The target is a DUF1493 family protein from Nevskiaceae, or possibly one domain of it.

Target sequence: MLKELKDSALSLAFKAFLNEKFKDYGEVLDCEFDTTANRLSLHALLRGESAPVSAAVERYKIKRDVAGAYIVLHELSSSREWLTRLLNALFAGKRYAVPAAVGALL

Starting nanobody, numbered sequentially along the chain: DVQLVESGGGVVQPGGSLRLSCVASGYTVSSGRMGWYRQAPGKEREKVAHILPDGFTTYADSAKGRFTISRDESKNTVYLQMNSLRPEDTAAYYCRAKGIYSTIAYWGQGTLVTVSS

Predicted complex (target, then binder):
């Protein structure tokens, strides 16, 4: 129960963050973390598309330094083969700063 | 009112199979995130599998290769096919629905799965 509340709060915060940061590219409709398995999944409507797509980070790591918290994405998947290849090419292995509110829940 | 009714639980020997069903009313199973969760005694409830509106599925590591989530839109039902069951799969299994654009999740009352010889 406490883990589920934390995962729900984290999911809401990260959804809001992605929607603010990437608003010109689309809208995240649904986002859910699993902080025990270090996974997340999302469902998004990309700008110019008529149907939403789904994607997941199959594994992530959290790193922290004096500047803040970072998420490192190790493997991504999605409901479309080309998108899976693109997501991995663009994001896999790279680290991204997360907002303090999100970092505090991770 | 959204209602989720699970069925298909029972007692099975290791290596056996069960299929769980979750019949939804007041909610279309393809309109949001549907999932199966489980809770063993003394443990936190954990995700087992999800299916998203476009049919995309995700699984916990413990379920990959053994469990399959699916849905039948004509019966407004979500399934969990569980194969190669092990004693550590013993738990109460819960169906969960969460709509797109919603922060509210709906839960079934659960169905008990016991894997023992």
């Amino acid at each position: 129960m406490l883990k589920e509340l934390k995962d729900s709060a984290l999911s809401l915060a990260f959804k809001a963050f992605l929607n603010e940061k990437f608003k010109d590219y689309g809208e995240v409709l649904d986002c859910e973390f699993d902080t025990t398995a270090n996974r997340l999944s999302l469902h998004a409507l990309l700008r110019g598309e008529s149907a939403p797509v789904s994607a997941a980070v199959e594994r992530y790591k959290i790193k922290r330094d004096v500047a803040g918290a970072y998420i490192v994405l190790h493997e991504l998947s999605s409901s479309r083969e080309w998108l899976t290849r693109l997501l991995n090419a663009l994001f896999a292995g790279k680290r991204y700063a997360v907002p303090a509110a999100v970092g505090a829940l991770l | 009112d959204v209602q989720l009714v699970e069925s298909g639980g029972g007692v099975v020997q290791p290596g056996g199979s069960l299929r769980l069903s979750c019949v939804a009313s007041g909610y279309t199973v393809s309109s949001g995130r549907m999932g199966w969760y489980r809770q063993a005694p003394g443990k936190e409830r954990e995700k087992v599998a999800h299916i998203l509106p476009d049919g995309f599925t995700t699984y916990a590591d413990s379920a990959k290769g053994r469990f399959t989530i699916s849905r039948d839109e004509s019966k407004n039902t979500v399934y969990l096919q569980m194969n190669s069951l092990r004693p550590e799969d013993t738990a109460a299994y819960y169906c969960r629905a969460k709509g797109i654009y919603s922060t509210i999740a709906y839960w079934g009352q659960g169905t008990l799965v016991t894997v023992s010889s």

All structures and outcomes described here are computed rather than measured, so they remain unverified predictions.

Is Y59G, in the binder's CDR2, beneficial, detrimental or neutral? It is predicted to be beneficial. Tyr59 hydrogen-bonds to the target's Arg39 through its backbone, which glycine does too. Elsewhere, the binder's Lys64 no longer sits near the like charge of Arg39. That relief may help, but Lys64 also loses its salt bridge to the target's Glu58, and the binder's Thr103 leaves the target's Leu12, so the cause is uncertain. The Gly59 design becomes the incumbent, the best so far and the basis for the next trial.

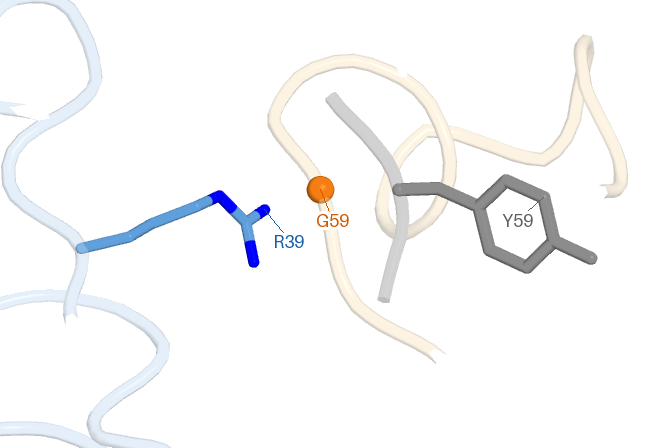
Y59G beside the target's Arg39, with the old side chain in gray, the new one in orange and target residues in blue. In every panel, a dashed line is a polar contact in that particular model; the text follows the consensus of the predictions, so the two can differ.

What binding outcome should we expect from G59W at the same position? Binding is likely comparable to the incumbent's. Tryptophan keeps the backbone bond to the target's Arg39. The binder's Arg33 gains a hydrogen bond to the backbone of the target's Ser41, while framework Lys47 loses its contacts with the target's Glu32, Phe33 and Asp34. Since so large a residue is tolerated, small size alone seems not to explain glycine's advantage. Gly59 stays.

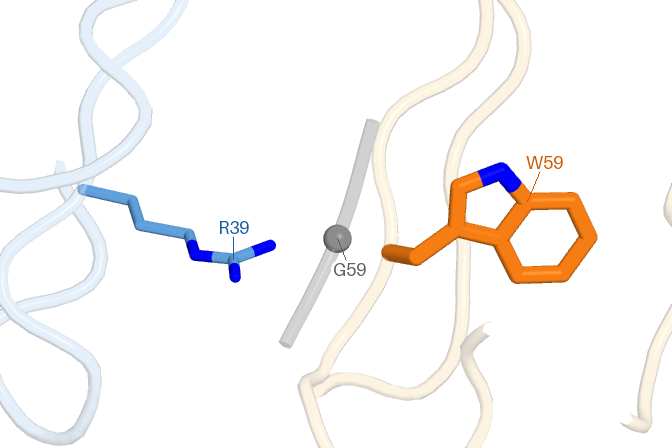
G59W with the target's Arg39.

How does G59N alter the way the binder recognises the target? Predicted recognition worsens. The backbone bond to the target's Arg39 survives again, but the binder's Lys64 returns to the vicinity of that positive charge. The binder's Lys47 also loses the target's Phe33 and Asp34, and its Leu52 loses the target's His43. Position 59 seems to act indirectly, through how other residues settle. The mutation is dropped.

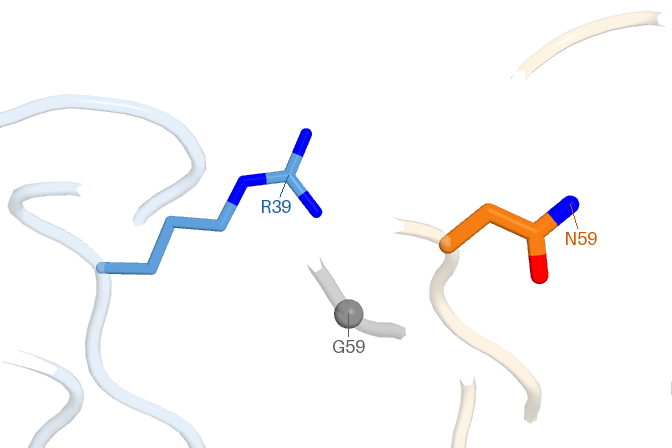
G59N with the target's Arg39.

Does Y101R, in CDR3, help, hurt or make no difference? It is predicted to help. Tyr101 only rests against the target's Leu29. Arginine preserves that packing, adds a backbone-to-backbone hydrogen bond with Leu29 and forms a salt bridge with the target's Glu27. Its long chain can lie along a hydrophobic neighbour while its charged tip reaches an acid, which probably explains the gain. Arg101 joins the incumbent.

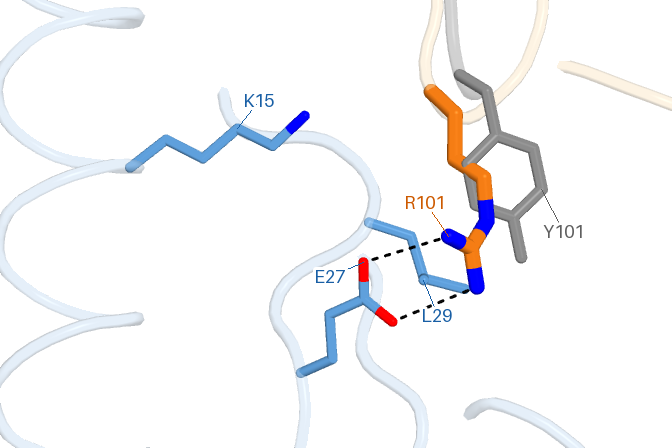
Y101R with the target's Lys15, Glu27 and Leu29.

How should L52K, in CDR2, compare with the incumbent? Binding is likely to be severely impaired. Leu52 packs against the target's His43 and Ser54, whereas the lysine variant cannot be placed reliably on the target. There are no new contacts to inspect, but a charge may be costly where a nonpolar side chain lay against the surface. Leu52 is retained.

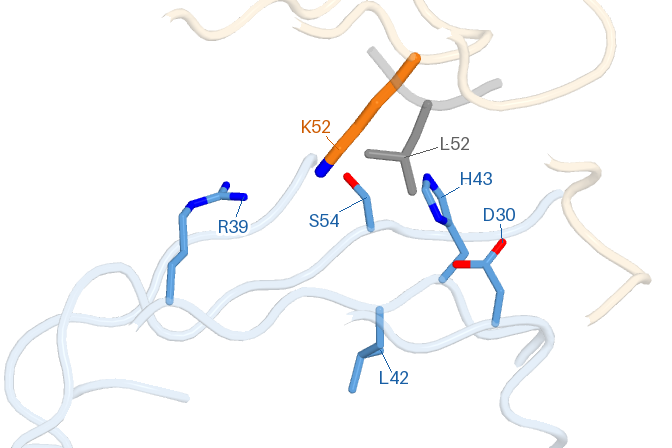
L52K with the target's Asp30, Arg39, Leu42, His43 and Ser54.

What happens to recognition with D54M in CDR2 and R101H in CDR3 together? It is predicted to worsen sharply, leaving no dependable binding arrangement. The binder's Asp54 packs against the target's His43 and hydrogen-bonds to its Ser54 and Ser79, a polar role that methionine is ill equipped to fill. Histidine is shorter than arginine and mostly uncharged, so it is a poor partner for the target's Glu27. This trial cannot divide the blame, and neither mutation is kept.

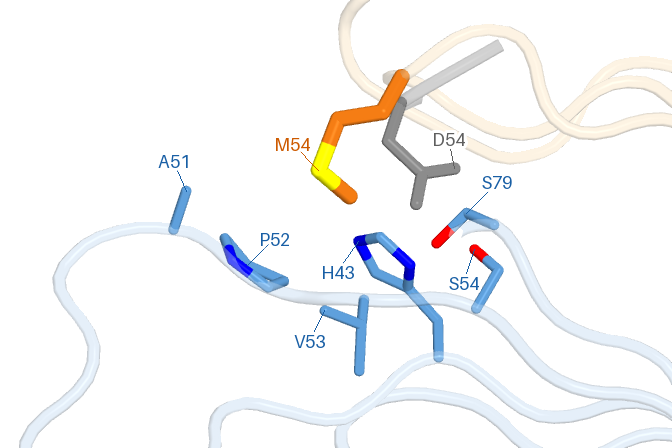
D54M, with the variant laid onto the earlier design's pose, beside the target's His43, Ala51, Pro52, Val53, Ser54 and Ser79.

Would you call F56M, in CDR2, beneficial, detrimental or neutral? The prediction is detrimental. Phe56 spreads across the target's Ser54, Ala55, Ala56, Ser77, Ser78 and Ser79. Methionine reaches only Ser54, Ala55 and Ser78. These small residues seem to offer a surface that a flat ring covers better than a narrow, flexible chain. The incumbent keeps Phe56.

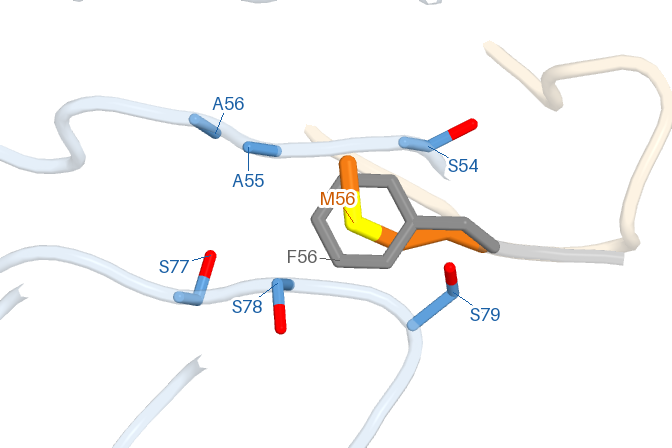
F56M with the target's Ser54, Ala55, Ala56, Ser77, Ser78 and Ser79.

What is the expected effect on binding of P53L, also in CDR2? Binding is likely impaired. Pro53 lies against the target's His43. Leucine keeps that contact, adds a backbone hydrogen bond to His43 and touches the target's Pro52, while the binder's Arg33 also reaches His43. However, the binder's Phe56 loses the target's Ala55 and Ala56, and its Lys98 loses a salt bridge to the target's Asp30. Proline's rigidity may hold the loop in a shape that serves the wider interface, and it stays.

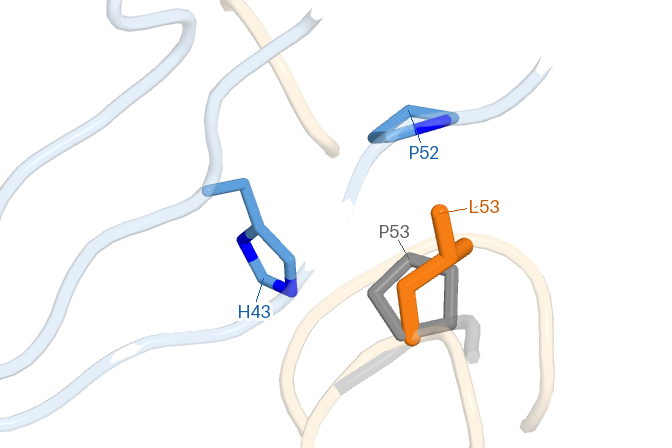
P53L with the target's His43 and Pro52.

How do F56Y and G59D, both in CDR2, change recognition? It is predicted to worsen. Tyr56 gains a hydrogen bond to the target's Ser77 but stops packing against Ala55, Ala56 and Ser77. Asp59 keeps the usual backbone bond to the target's Arg39 without forming a salt bridge. In the binder's framework, Glu44 loses the target's Lys3, and Lys47 loses the target's Phe33 and Asp34. Either mutation could be responsible, and both are dropped.

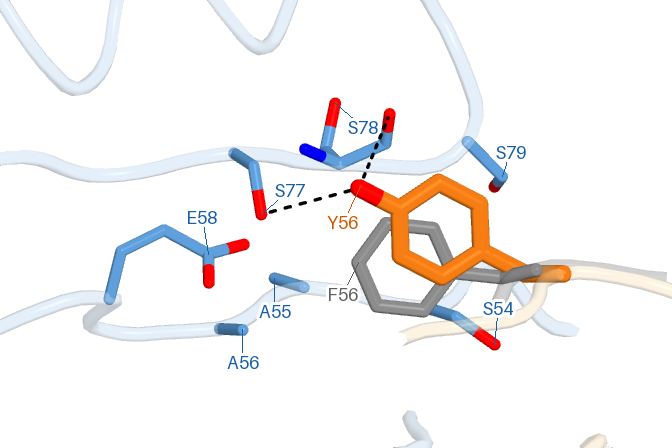
F56Y with the target's Ser54, Ala55, Ala56, Glu58, Ser77, Ser78 and Ser79.

Is pairing T58V in CDR2 with I100L in CDR3 helpful, harmful or neutral? It is predicted to be helpful. Thr58 only grazes the target, while valine, with a methyl in place of the hydroxyl, packs against the target's Arg39 and Ser41. Leu100 meets the same target residues as isoleucine: Leu29, Asp30 and His43. The binder's Arg101 now also packs against the target's Glu27, although its Leu52 loses His43. A closer nonpolar fit may explain the gain, but neither mutation can be credited alone. Both enter the incumbent.

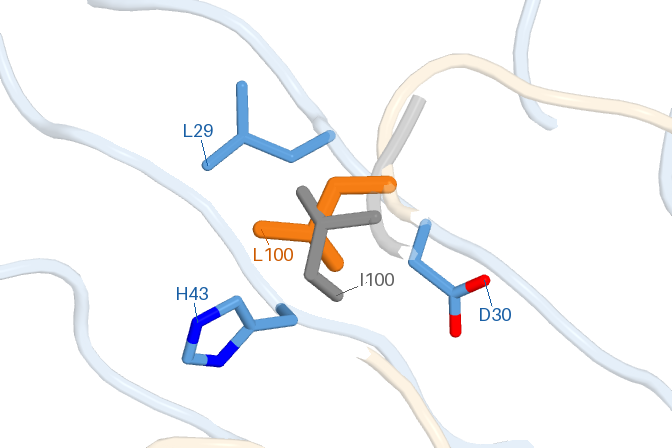
I100L with the target's Leu29, Asp30 and His43.

Where should R33L in CDR1, combined with F56W in CDR2, leave binding? It is likely far weaker, and no reliable complex emerges. The binder's Arg33 forms salt bridges with the target's Asp30 and Glu32 and hydrogen-bonds to its Ser41, none of which a leucine side chain can do. Tryptophan may also be too large for the surface that Phe56 covers. The two effects cannot be separated, and the incumbent stands.

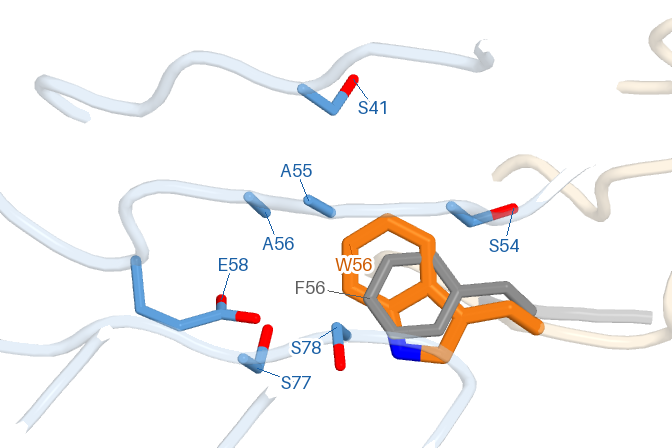
F56W with the target's Ser41, Ser54, Ala55, Ala56, Glu58, Ser77 and Ser78.

How does L100F, in CDR3, affect recognition of the target? Predicted recognition worsens. Leu100 nestles against the target's Leu29, Asp30 and His43, but phenylalanine makes no lasting contact. The binder's neighbouring Arg101 loses its packing against the target's Glu27 and its backbone bond to Leu29. His43 regains the binder's Leu52 but loses its Asp54. The rigid ring probably fits poorly and unsettles the loop, so Leu100 remains.

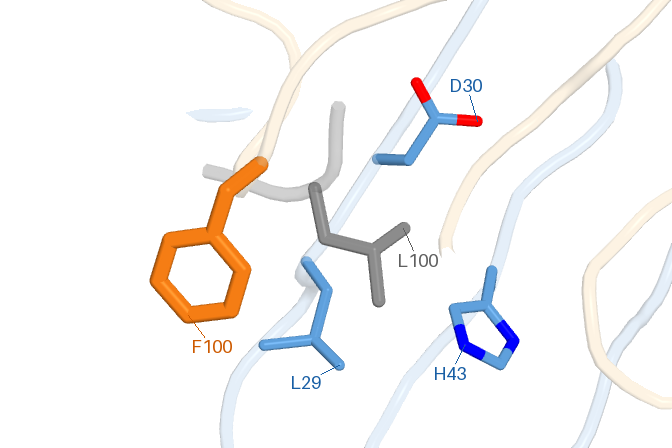
L100F with the target's Leu29, Asp30 and His43.

Is R101Y, which restores the starting residue, beneficial, detrimental or neutral? It is predicted to be strongly detrimental. Tyrosine retains the packing and backbone bond with the target's Leu29, but gives up the salt bridge and packing with Glu27. The binder's Leu100 also loses Leu29, though its Leu52 regains the target's His43. Because the backbone bond survives, arginine's advantage probably lies mainly in its reach to Glu27. Arg101 stays.

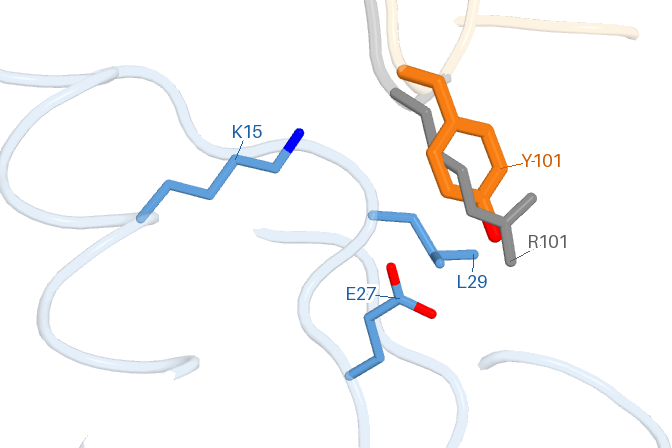
R101Y with the target's Lys15, Glu27 and Leu29.

What should we expect from L52F and G59T together in CDR2? Binding is likely impaired. Leu52 packs only against the target's Ser54, while phenylalanine also reaches Asp30, Ser41, Leu42 and His43. Thr59 makes a backbone bond to the target's Arg39, which Gly59 now only brushes, and the binder's Tyr37, His50 and Asp61 gain polar contacts. Yet the binder's Arg33 and Val58 each lose a contact with the target's Ser41, and its Arg96 loses the salt bridge to the target's Glu32. New contacts may not repay the disturbance of established ones, though which mutation is responsible is unclear. Neither is kept.

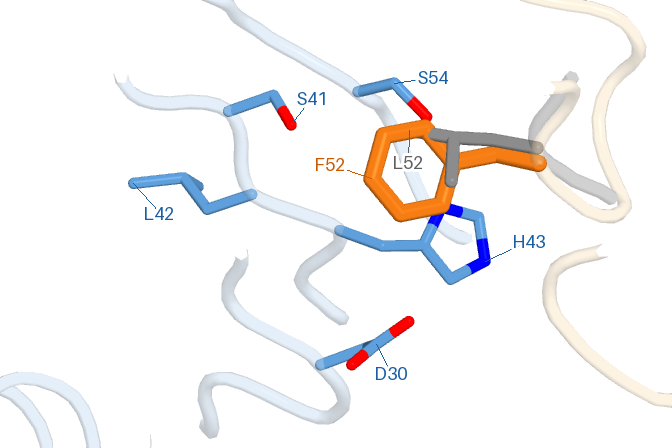
L52F with the target's Asp30, Ser41, Leu42, His43 and Ser54.

How does K98T, in CDR3, alter recognition? It is predicted to worsen greatly. Lys98 forms salt bridges with the target's Asp30 and Glu32 and lies along Glu32. Threonine, short and uncharged, scarcely reaches Asp30. This acidic pair appears to need a long, positive side chain here, and the incumbent keeps Lys98.

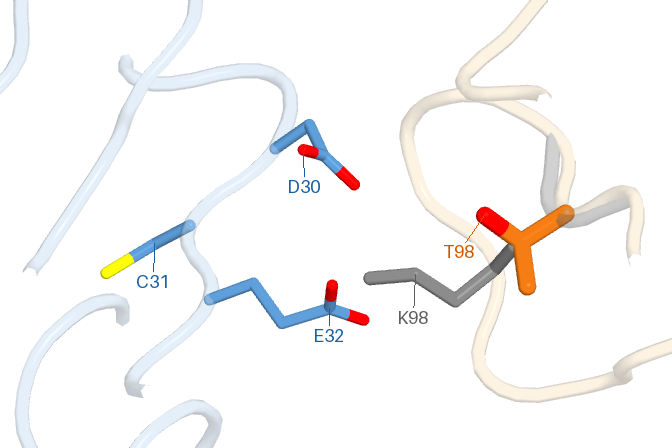
K98T with the target's Asp30, Cys31 and Glu32.

Do L100I and R101Y, together in CDR3, help, hurt or change nothing? They are predicted to hurt badly. Ile100 touches the same target residues as leucine, but Tyr101 keeps only its packing against the target's Leu29, losing Glu27 and the backbone bond. The binder's Val58 also leaves the target's Ser41. R101Y alone carries a large predicted penalty, so it could account for the result without any contribution from isoleucine. Both are dropped.

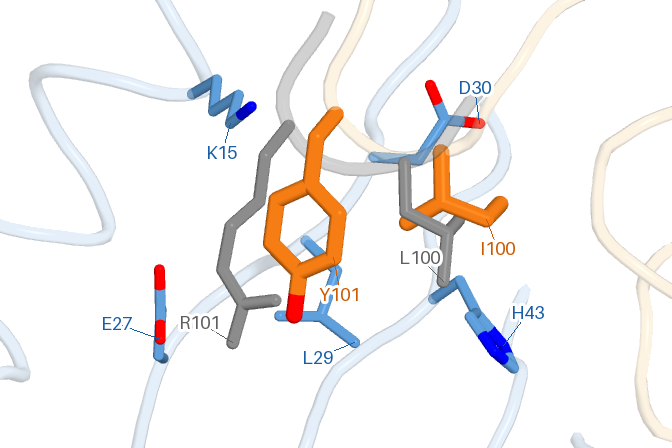
L100I and R101Y with the target's Lys15, Glu27, Leu29, Asp30 and His43.

What binding outcome is expected from R101H on its own? Binding is likely far poorer than the incumbent's. Arg101 engages the target's Glu27 and Leu29, whereas the histidine variant finds no trustworthy placement, plausibly for lack of length and dependable charge. This mutation could therefore explain the earlier result with D54M, leaving the effect of Met54 unknown. Arg101 is retained.

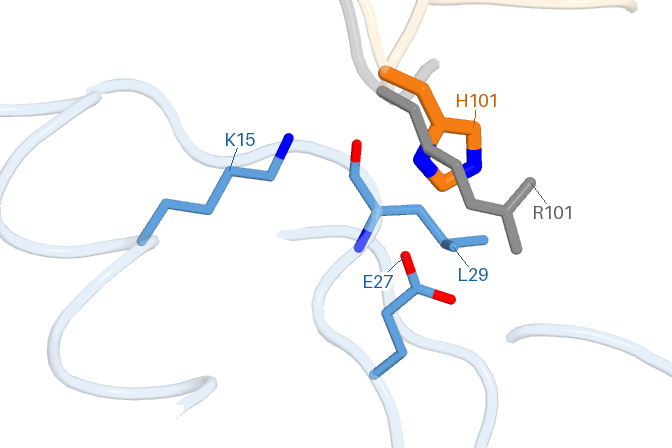
R101H, with the variant laid onto the earlier design's pose, beside the target's Lys15, Glu27 and Leu29.

The best design overall carries T58V, Y59G, I100L and Y101R. Its interface is modelled with confidence, and it is predicted to bind far better than the starting nanobody.

Final sequence: DVQLVESGGGVVQPGGSLRLSCVASGYTVSSGRMGWYRQAPGKEREKVAHILPDGFTVGADSAKGRFTISRDESKNTVYLQMNSLRPEDTAAYYCRAKGLRSTIAYWGQGTLVTVSS

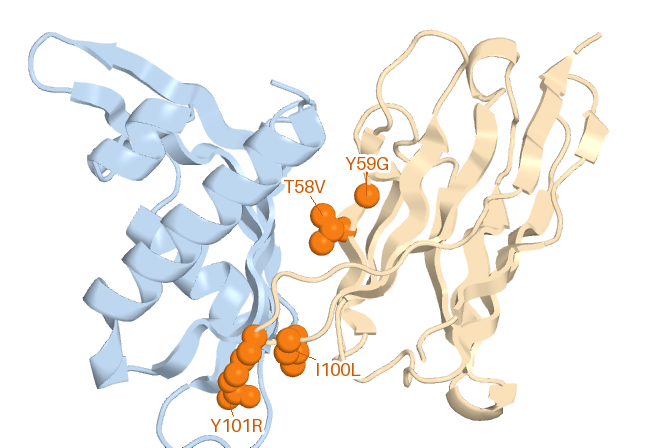
The whole final complex, with the target in pale blue, the binder in pale orange and side chains that differ from the start as orange spheres.

What, then, does this target want from a binder? The predictions favor long, positive side chains facing its acidic strand: Arg101 for the target's Glu27, and Lys98 for its Asp30 and Glu32. The binder's Arg33, Lys47 and Arg96 join this network, though none is tested alone.

Beside these charges, the predictions favor well-fitted nonpolar residues. The binder's Phe56 covers the target's serines and alanines, Pro53 meets His43, Leu52 meets Ser54, and Leu100 lies against Leu29, Asp30 and His43. Val58, introduced together with Leu100, packs against the target's Arg39 and Ser41, while the binder's Asp54 supplies hydrogen bonds to the target's Ser54 and Ser79. Binder position 59 touches the target through its backbone, and glycine or tryptophan fares best there.

The predictions argue against removing the positive charge at binder position 98 or 101, and against lysine at 52, leucine at 53, methionine at 56, asparagine at 59 or phenylalanine at 100. They favor preserving the established salt bridges and packing over adding contacts that disturb them.